Mutational analysis of a nanobody against an ORF6C domain-containing protein

The target is an ORF6C domain-containing protein from Flavobacteriales, possibly a single domain of it.

Target sequence: MSEINQNIIGDNNLQVGTNNGQIIQTKQIKQVTEVLHDPNQHITDAQALEIRNKITELVDMLASTGKNKGSLFKQEYNTFYKEFKISSYKLLPKDKYEEALIWLRKRNAYKGKKVLRQGNKEEWRKEQYTAIYFKAGNLGMSKEELYLFATEKLALKKPLTSLKELSDTRLEKLYKYIIVKE

Starting nanobody, numbered sequentially: QVQLQESGGGLVQAGGSLRLSCAASGNISILPRMGWYRQAPGKERELVASISLIGRTNYADSVKGRFTISRDNAKNTVYLQMNSLKPEDTAVYYCAAAANPEFFLTPLRLPDVDYWGQGTQVTVSS

This is the structural model for those sequences.
């Protein structure tokens, strides 16, 4: 628990706590905390809101697995601050905004899907089955017709006889194919 | 292309019950999340309850244990059974639905709502 926090806390240092090339690091951190927002150097309020929204989106998704939301906010903001070497998201340099959005988008895609699915695999699969059968029913498809559709769309070597036979990846692909079928 | 139609609102005394219904009509695809939001005078719209295709529910803390959300997938209809009503439950209740399947495990979040009903007034007198 810790340090930069010392950053975050006692730092001093941060810090530097502990202390290491401490005088300069501490002073730089203190000077950063005294830096005022400058619209010529830092992102706008609208851009800052977008960054906050992206972080909140990931935290909300991760919290749905039962993890503590406050801890997740702390974790994700600290990770972002460390990556971009800033003390507040509002102090992100203008020229780093697009890079930050790309980084957040990639982090959302990778971490959010992996963690959420890993912790809820059975429930995730059950919802996929339910959605697939529901759409097939609305289309008037028999189970045989659905399995033929799946066998063809997924290029399976053997005829499908149950959705349980599909890997997570193939099940997700089947959902995406059938949801747009007319 | 999807329309949501609420019914079942009205005036009721504290401690009473109401059952809200919301039917989806139109050219229906899949509605992976359906639910209810409410807005009291002078307050922001808040989630009351949401439900997934498989029956996974989420409730606001203020209604947990008193309200029950359910859905009939064949009818594309969502219900909210409201028991032990309090004056603070007074609000316009809005049916909400999302068609985006990207995160099946999440509750119905405000930015994800694709369709809203017109709202039905629930008034709980003391």
């Amino acid at each position: 628990m810790s340090e930069i926090n010392q950053n975050i806390i006692g730092d001093n240092n941060l810090q530097v706590g502990t202390n290491n090339g401490q005088i300069i690091q501490t002073k730089q951190i203190k000077q950063v905390t005294e830096v005022l927002h400058d619209p010529n150097q830092h992102i706008t309020d609208a851009q800052a809101l977008e960054i906050r929204n992206k972080i909140t989106e990931l935290v909300d998704m991760l919290a749905s697995t039962g993890k503590n939301k406050g801890s997740l906010f702390k974790q994700e903001y600290n990770t972002f601050y460390k990556e971009f070497k800033i003390s507040s998201y509002k102090l992100l340099p203008k020229d780093k905004y697009e890079e930050a959005l790309i980084w957040l988008r990639k982090r959302n895609a990778y971490k959010g899907k992996k963690v959420l699915r890993q912790g809820n695999k059975e429930e995730w699969r059950k919802e996929q089955y339910t959605a697939i059968y529901f759409k097939a029913g609305n289309l008037g498809m028999s189970k045989e017709e659905l399995y033929l559709f799946a066998t063809e769309k997924l290029a399976l070597k053997k005829p499908l006889t149950s959705l349980k036979e599909l890997s997570d990846t193939r099940l997700e692909k089947l959902y995406k194919y059938i949801i747009v079928k007319e | 292309q999807v329309q949501l139609q609420e019914s079942g609102g009205g005036l009721v005394q504290a401690g009473g019950s109401l059952r809200l219904s919301c039917a989806a009509s139109g050219n229906i695809s899949i509605l992976p999340r359906m639910g209810w939001y409410r807005q009291a005078p002078g307050k922001e719209r808040e989630l009351v309850a949401s439900i997934s295709l498989i029956g996974r529910t989420n409730y606001a803390d203020s209604v947990k244990g008193r309200f029950t959300i359910s859905r009939d997938n064949a009818k594309n209809t969502v219900y909210l059974q409201m028991n032990s009503l309090k004056p603070e439950d007074t609000a316009v209740y809005y049916c909400a639905a999302a068609a985006n399947p990207e995160f099946f495990l999440t509750p119905l979040r405000l930015p994800d709502v694709d369709y809203w009903g017109q709202g039905t007034q629930v008034t709980v007198s003391s």

All structures and binding outcomes described here are computed predictions rather than measurements.

The first variant, L105M, alters a CDR3 leucine that rests against the target's Leu116, Asn120, Glu123 and Trp124. With methionine swapped in, the nanobody is predicted to be a weaker binder, and the starting design remains the incumbent. No reliable pose emerges; a branched side chain may fill this site better than a flexible one.

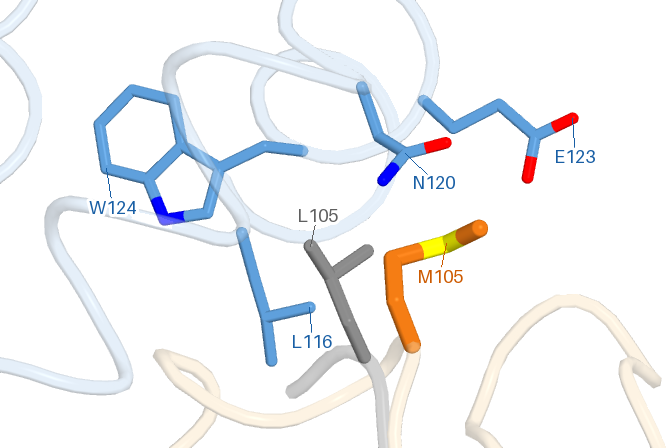
The binder's L105M is shown beside target Leu116, Asn120, Glu123 and Trp124, with the old side chain gray, the new one orange and target residues blue. Each close-up shows one of several predicted models, with close polar atoms joined by dashes; some don't hold up in repeat predictions, and the text doesn't count them.

P32Q replaces a CDR1 proline that only grazes target Glu127. The mutation is predicted to be highly unfavorable for binding, and the complex cannot be modelled with confidence. Proline may hold the loop in a useful shape, a loss that glutamine does not repay.

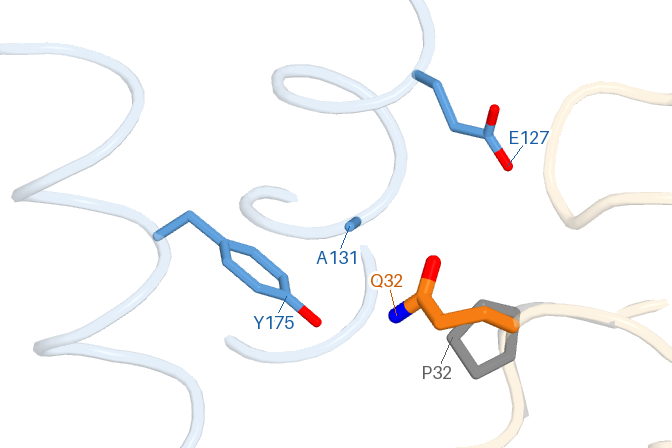
P32Q is overlaid on the earlier pose, with target Glu127, Ala131 and Tyr175.

S52N enlarges a CDR2 serine that also lies in slight contact with target Glu127. In this model, it appears to leave the nanobody much worse at binding. Its placement becomes uncertain, perhaps because asparagine has too little room.

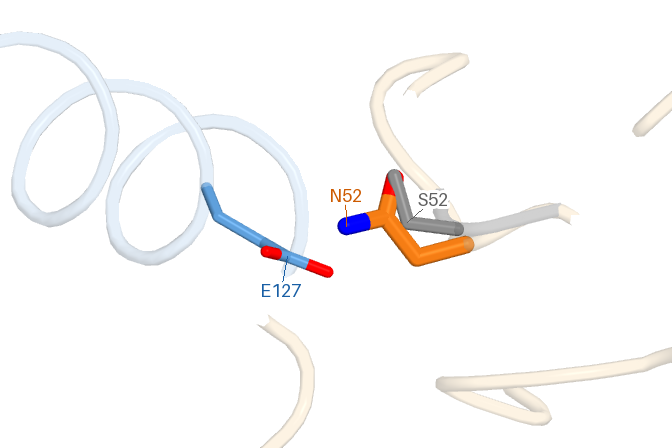
S52N is overlaid on the earlier pose, with target Glu127.

F104I+L105A+R109K changes three CDR3 residues. Phe104 contacts target Glu127, Gln128, Ala131 and Tyr175, Leu105 occupies the site beside target Trp124, and Arg109 forms a salt bridge with target Glu57. The nanobody ends up a far weaker predicted binder, without a dependable pose. Shrinking two adjacent hydrophobic residues is a plausible cause, although the three effects cannot be separated.

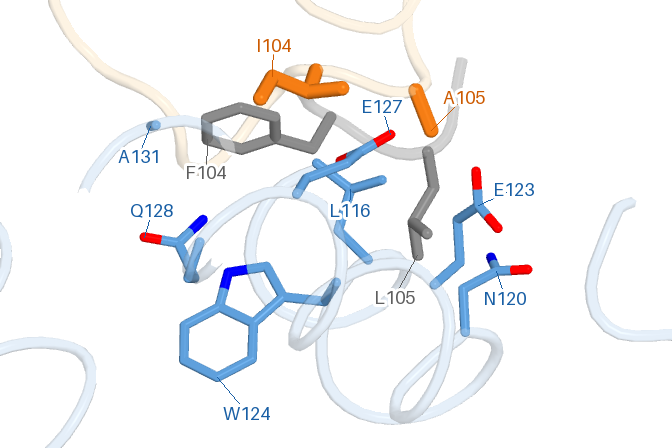
F104I and L105A are shown with target Leu116, Asn120, Glu123, Trp124, Glu127, Gln128 and Ala131.

P32R returns to the proline at the edge of target Glu127. It is predicted to be favorable for binding, and the variant becomes the incumbent. Arginine forms a salt bridge with target Glu127, hydrogen-bonds to Gln128 and lies against Tyr175. The pose shifts: the binder's Phe103 reaches target Glu57 and its Phe104 exchanges target Gln128 for Trp124, while its Asn73 and Pro101 leave target Phe134 and Tyr175, respectively. Length and positive charge together probably supply what glutamine could not.

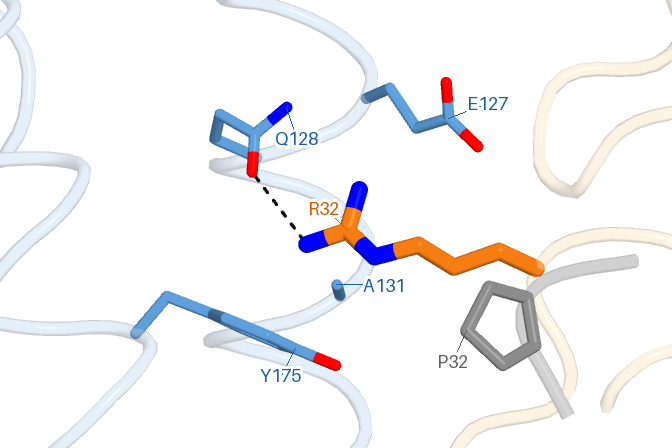
P32R is shown with target Glu127, Gln128, Ala131 and Tyr175.

R32S substitutes serine for this arginine, which bridges target Glu127, Gln128 and Tyr175. The model suggests much worse binding and gives no trustworthy pose. Serine presumably offers neither the reach and charge of arginine nor the rigidity of proline.

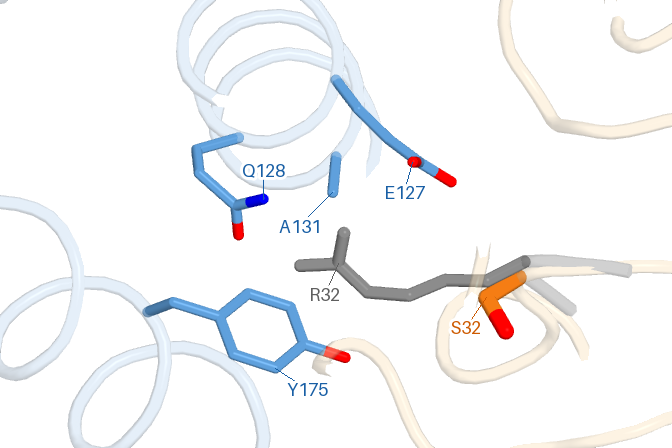
R32S is overlaid on the earlier pose, with target Glu127, Gln128, Ala131 and Tyr175.

I54D alters a CDR2 isoleucine lying across target Glu123, Lys126, Glu127 and Thr130. The result is a far weaker predicted binder that cannot be placed reliably. Aspartate likely sacrifices nonpolar contact while bringing negative charge close to two glutamates.

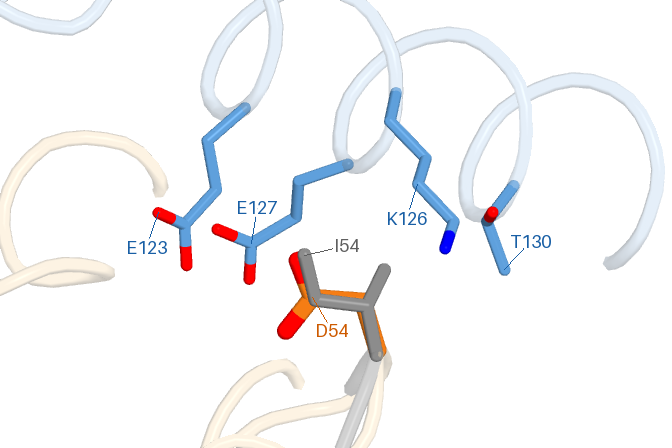
I54D is overlaid on the earlier pose, with target Glu123, Lys126, Glu127 and Thr130.

L53E changes the neighboring leucine, which touches target Glu127, Thr130 and Ala131. It is computed to be strongly unfavorable for binding, and the pose is again unresolved. A carboxylate is probably costly to bury against this helix, especially beside target Glu127.

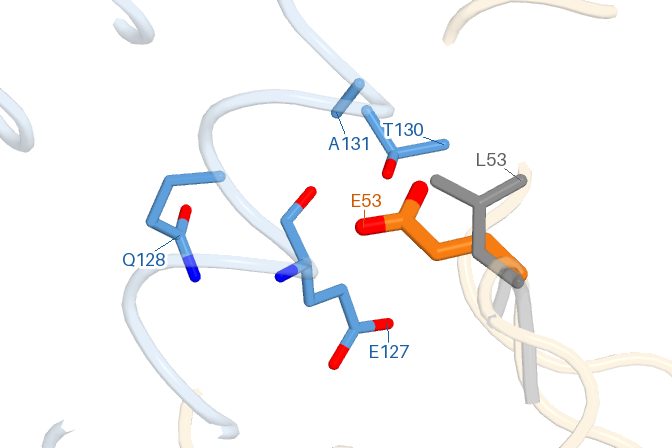
L53E is overlaid on the earlier pose, with target Glu127, Gln128, Thr130 and Ala131.

F103Y adds a hydroxyl to the CDR3 ring that meets target Glu57 and Met61. In this model, the nanobody appears no better or worse at binding, so the incumbent stands. Tyrosine keeps both contacts and adds target Asn108, suggesting that the shared ring does the work.

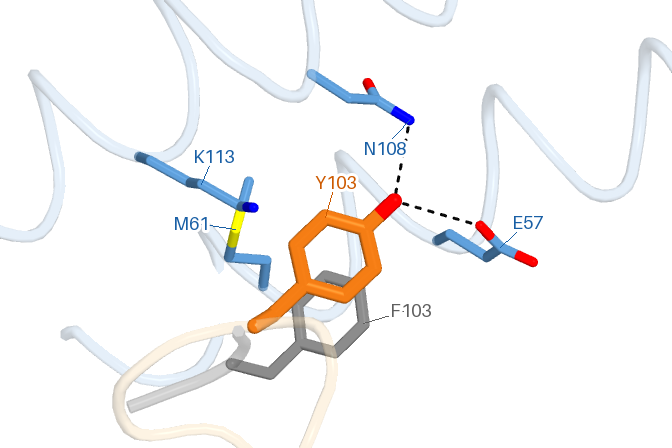
F103Y is shown with target Glu57, Met61, Asn108 and Lys113.

I28T+A98G+T106L alters one CDR1 and two CDR3 residues, none in steady contact with the target. The nanobody ends up a stronger predicted binder, and all three mutations are carried forward. Leu106 now lies against target Asp60 and Met61, Thr28 brushes target Phe134 and Asn138, and Gly98 makes no lasting contact. The binder's Ser29 gains contact with target Lys135 and a hydrogen bond to Asn138, although its Ile30 loses target Phe134 and its Glu102 approaches the like-charged target Glu172. Leucine's added nonpolar surface may help, but no mutation is tested alone.

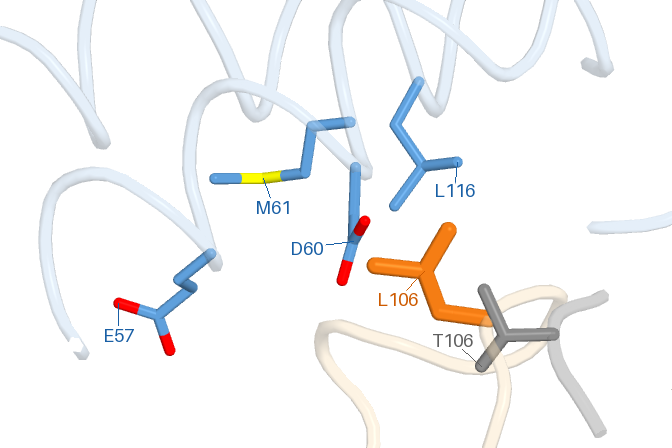
T106L is shown with target Glu57, Asp60, Met61 and Leu116.

S29R+I30E+R109Y affects both CDR1 and CDR3. Ser29 engages target Lys135 and Asn138, Ile30 touches target Ile179, and Arg109 now pairs with target Asp60 while lying near the similarly charged Lys69. The combination is predicted to be highly unfavorable for binding and yields no credible pose. Placing arginine beside a lysine, charging a hydrophobic contact and removing a salt bridge could each contribute.

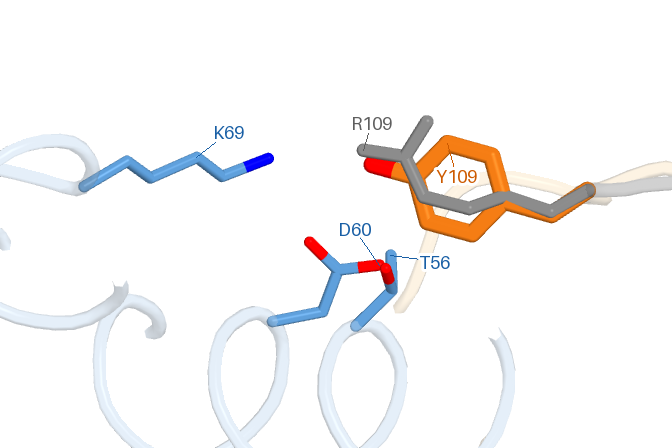
R109Y is overlaid on the earlier pose, with target Thr56, Asp60 and Lys69.

R56H replaces the CDR2 arginine that forms a salt bridge with target Glu123. In this model, it appears to leave the nanobody worse at binding. Histidine makes no persistent contact, probably because it is shorter and mostly uncharged. The binder's Leu106 also loses target Asp60, and new contacts from its Arg32 to target Ala131 and its Ile54 to target Glu127 apparently do not compensate.

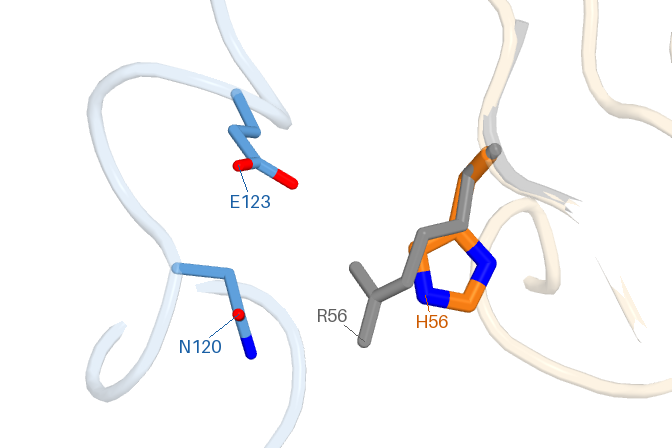
R56H is shown with target Asn120 and Glu123.

A99S alters a CDR3 alanine with no stable target contact. With serine, the nanobody is predicted to be a stronger binder, and this variant becomes the incumbent. Ser99 also stays clear of the target. However, the binder's Arg32 gains packing against target Glu127, its Leu106 reaches target Leu116, and its Asp112 no longer sits near the like-charged target Glu57. The benefit is presumably indirect, perhaps through loop conformation.

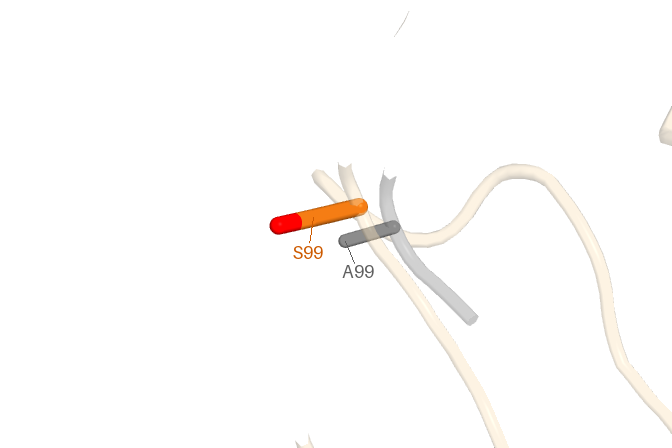
A99S is shown, with no target residue close enough to draw.

I54R+E102P+L106G spans CDR2 and CDR3. Ile54 contacts target Glu123, Lys126 and Glu127, Glu102 lies near target Glu172, and Leu106 touches target Asp60, Met61 and Leu116. The set is computed to be unfavorable for binding. Arg54 pairs with target Glu123 but sits close to the positive Lys126, while Pro102 and Gly106 make no steady contact. The pose shifts, bringing the binder's Leu53 and Asn73 onto target Phe134 and breaking the salt bridge from its Arg32 to target Glu127. Losing that bridge and the leucine's packing may outweigh the gains, though no single mutation can be blamed.

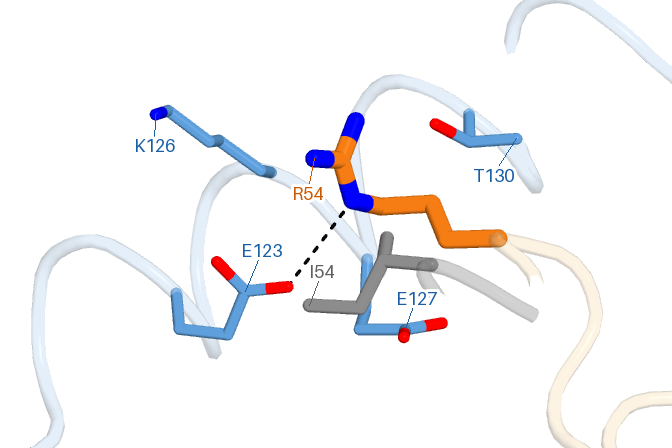
I54R is shown with target Glu123, Lys126, Glu127 and Thr130.

R32G removes the side chain that engages target Glu127, Gln128, Ala131 and Tyr175. The model indicates much worse binding, with no well-defined pose. Like glutamine and serine, glycine lacks both arginine's charge and proline's constraint, which may explain their shared outcome.

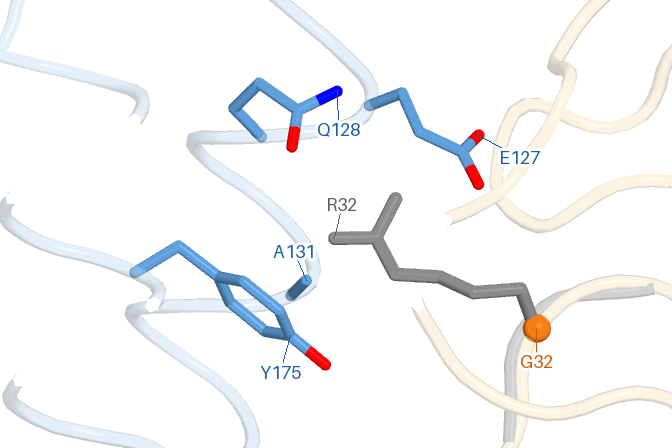
R32G is overlaid on the earlier pose, with target Glu127, Gln128, Ala131 and Tyr175.

N100S changes a CDR3 asparagine that has no regular contact with the target. The nanobody ends up a weaker predicted binder. Serine makes no steady contact either, but the packing gained with A99S at the binder's Arg32 and Leu106 disappears. Direct contacts do not explain the result; asparagine may support the loop's shape.

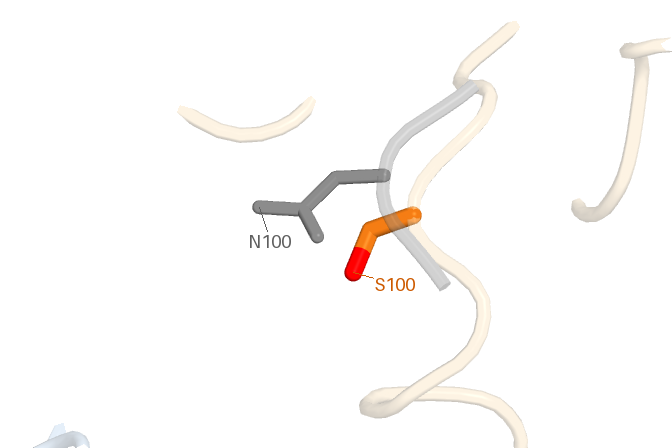
N100S is shown, with no target residue close enough to draw.

R56H is now applied to the current incumbent, where Arg56 both pairs with target Glu123 and hydrogen-bonds to the backbone of target Ser64. It is predicted to be unfavorable for binding. Histidine keeps neither interaction, and the binder's Leu105 and Leu106 lose target Glu123 and Leu116, respectively. The repeated result suggests a need for arginine's length and charge.

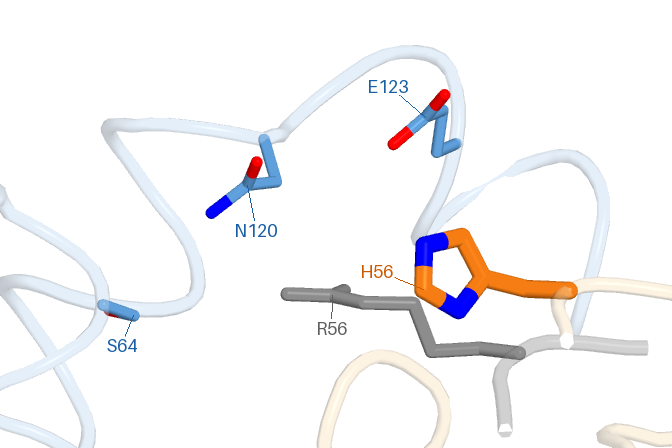
R56H is shown with target Ser64, Asn120 and Glu123.

The best design is therefore the incumbent carrying I28T+P32R+A98G+A99S+T106L. It is predicted to bind far better than the starting nanobody, although confidence in its interface is only moderate.

Final sequence: QVQLQESGGGLVQAGGSLRLSCAASGNTSILRRMGWYRQAPGKERELVASISLIGRTNYADSVKGRFTISRDNAKNTVYLQMNSLKPEDTAVYYCAAGSNPEFFLLPLRLPDVDYWGQGTQVTVSS

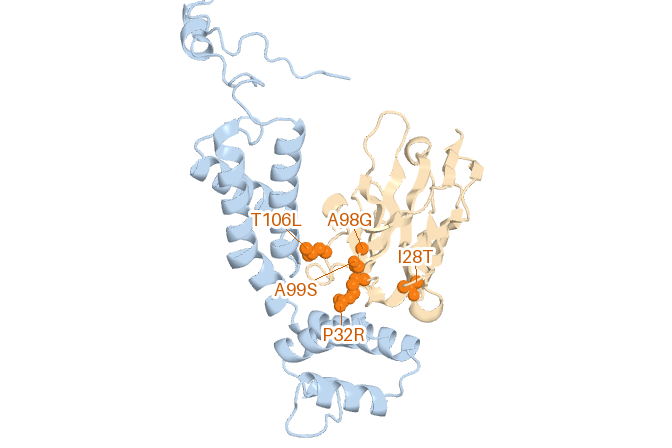
The final complex is shown with the target pale blue, the binder pale orange and side chains that differ from the start as orange spheres.

For this largely helical target surface, the predictions favor arginines that reach acidic residues, flanked by hydrophobic packing. The clearest cases are binder Arg32 at target Glu127 and binder Arg56 at target Glu123. Binder Leu53 and Ile54 suit the helix spanning target Glu123 to Ala131. In CDR3, the predictions favor leucine at 105 near target Leu116, accept phenylalanine or tyrosine at 103 near target Met61, and prefer Ser99 and Asn100, apparently for indirect reasons. Support for the binder's Phe104, Leu106, Arg109 (paired with target Asp60), Ser29 and Ile30 comes only from modelled contacts and combined mutations.

The predictions disfavor acidic residues at binder positions 53 and 54, glutamine, serine or glycine at 32, asparagine at 52, histidine at 56 and methionine at 105, and they suggest caution in trimming the hydrophobic side chains of CDR3.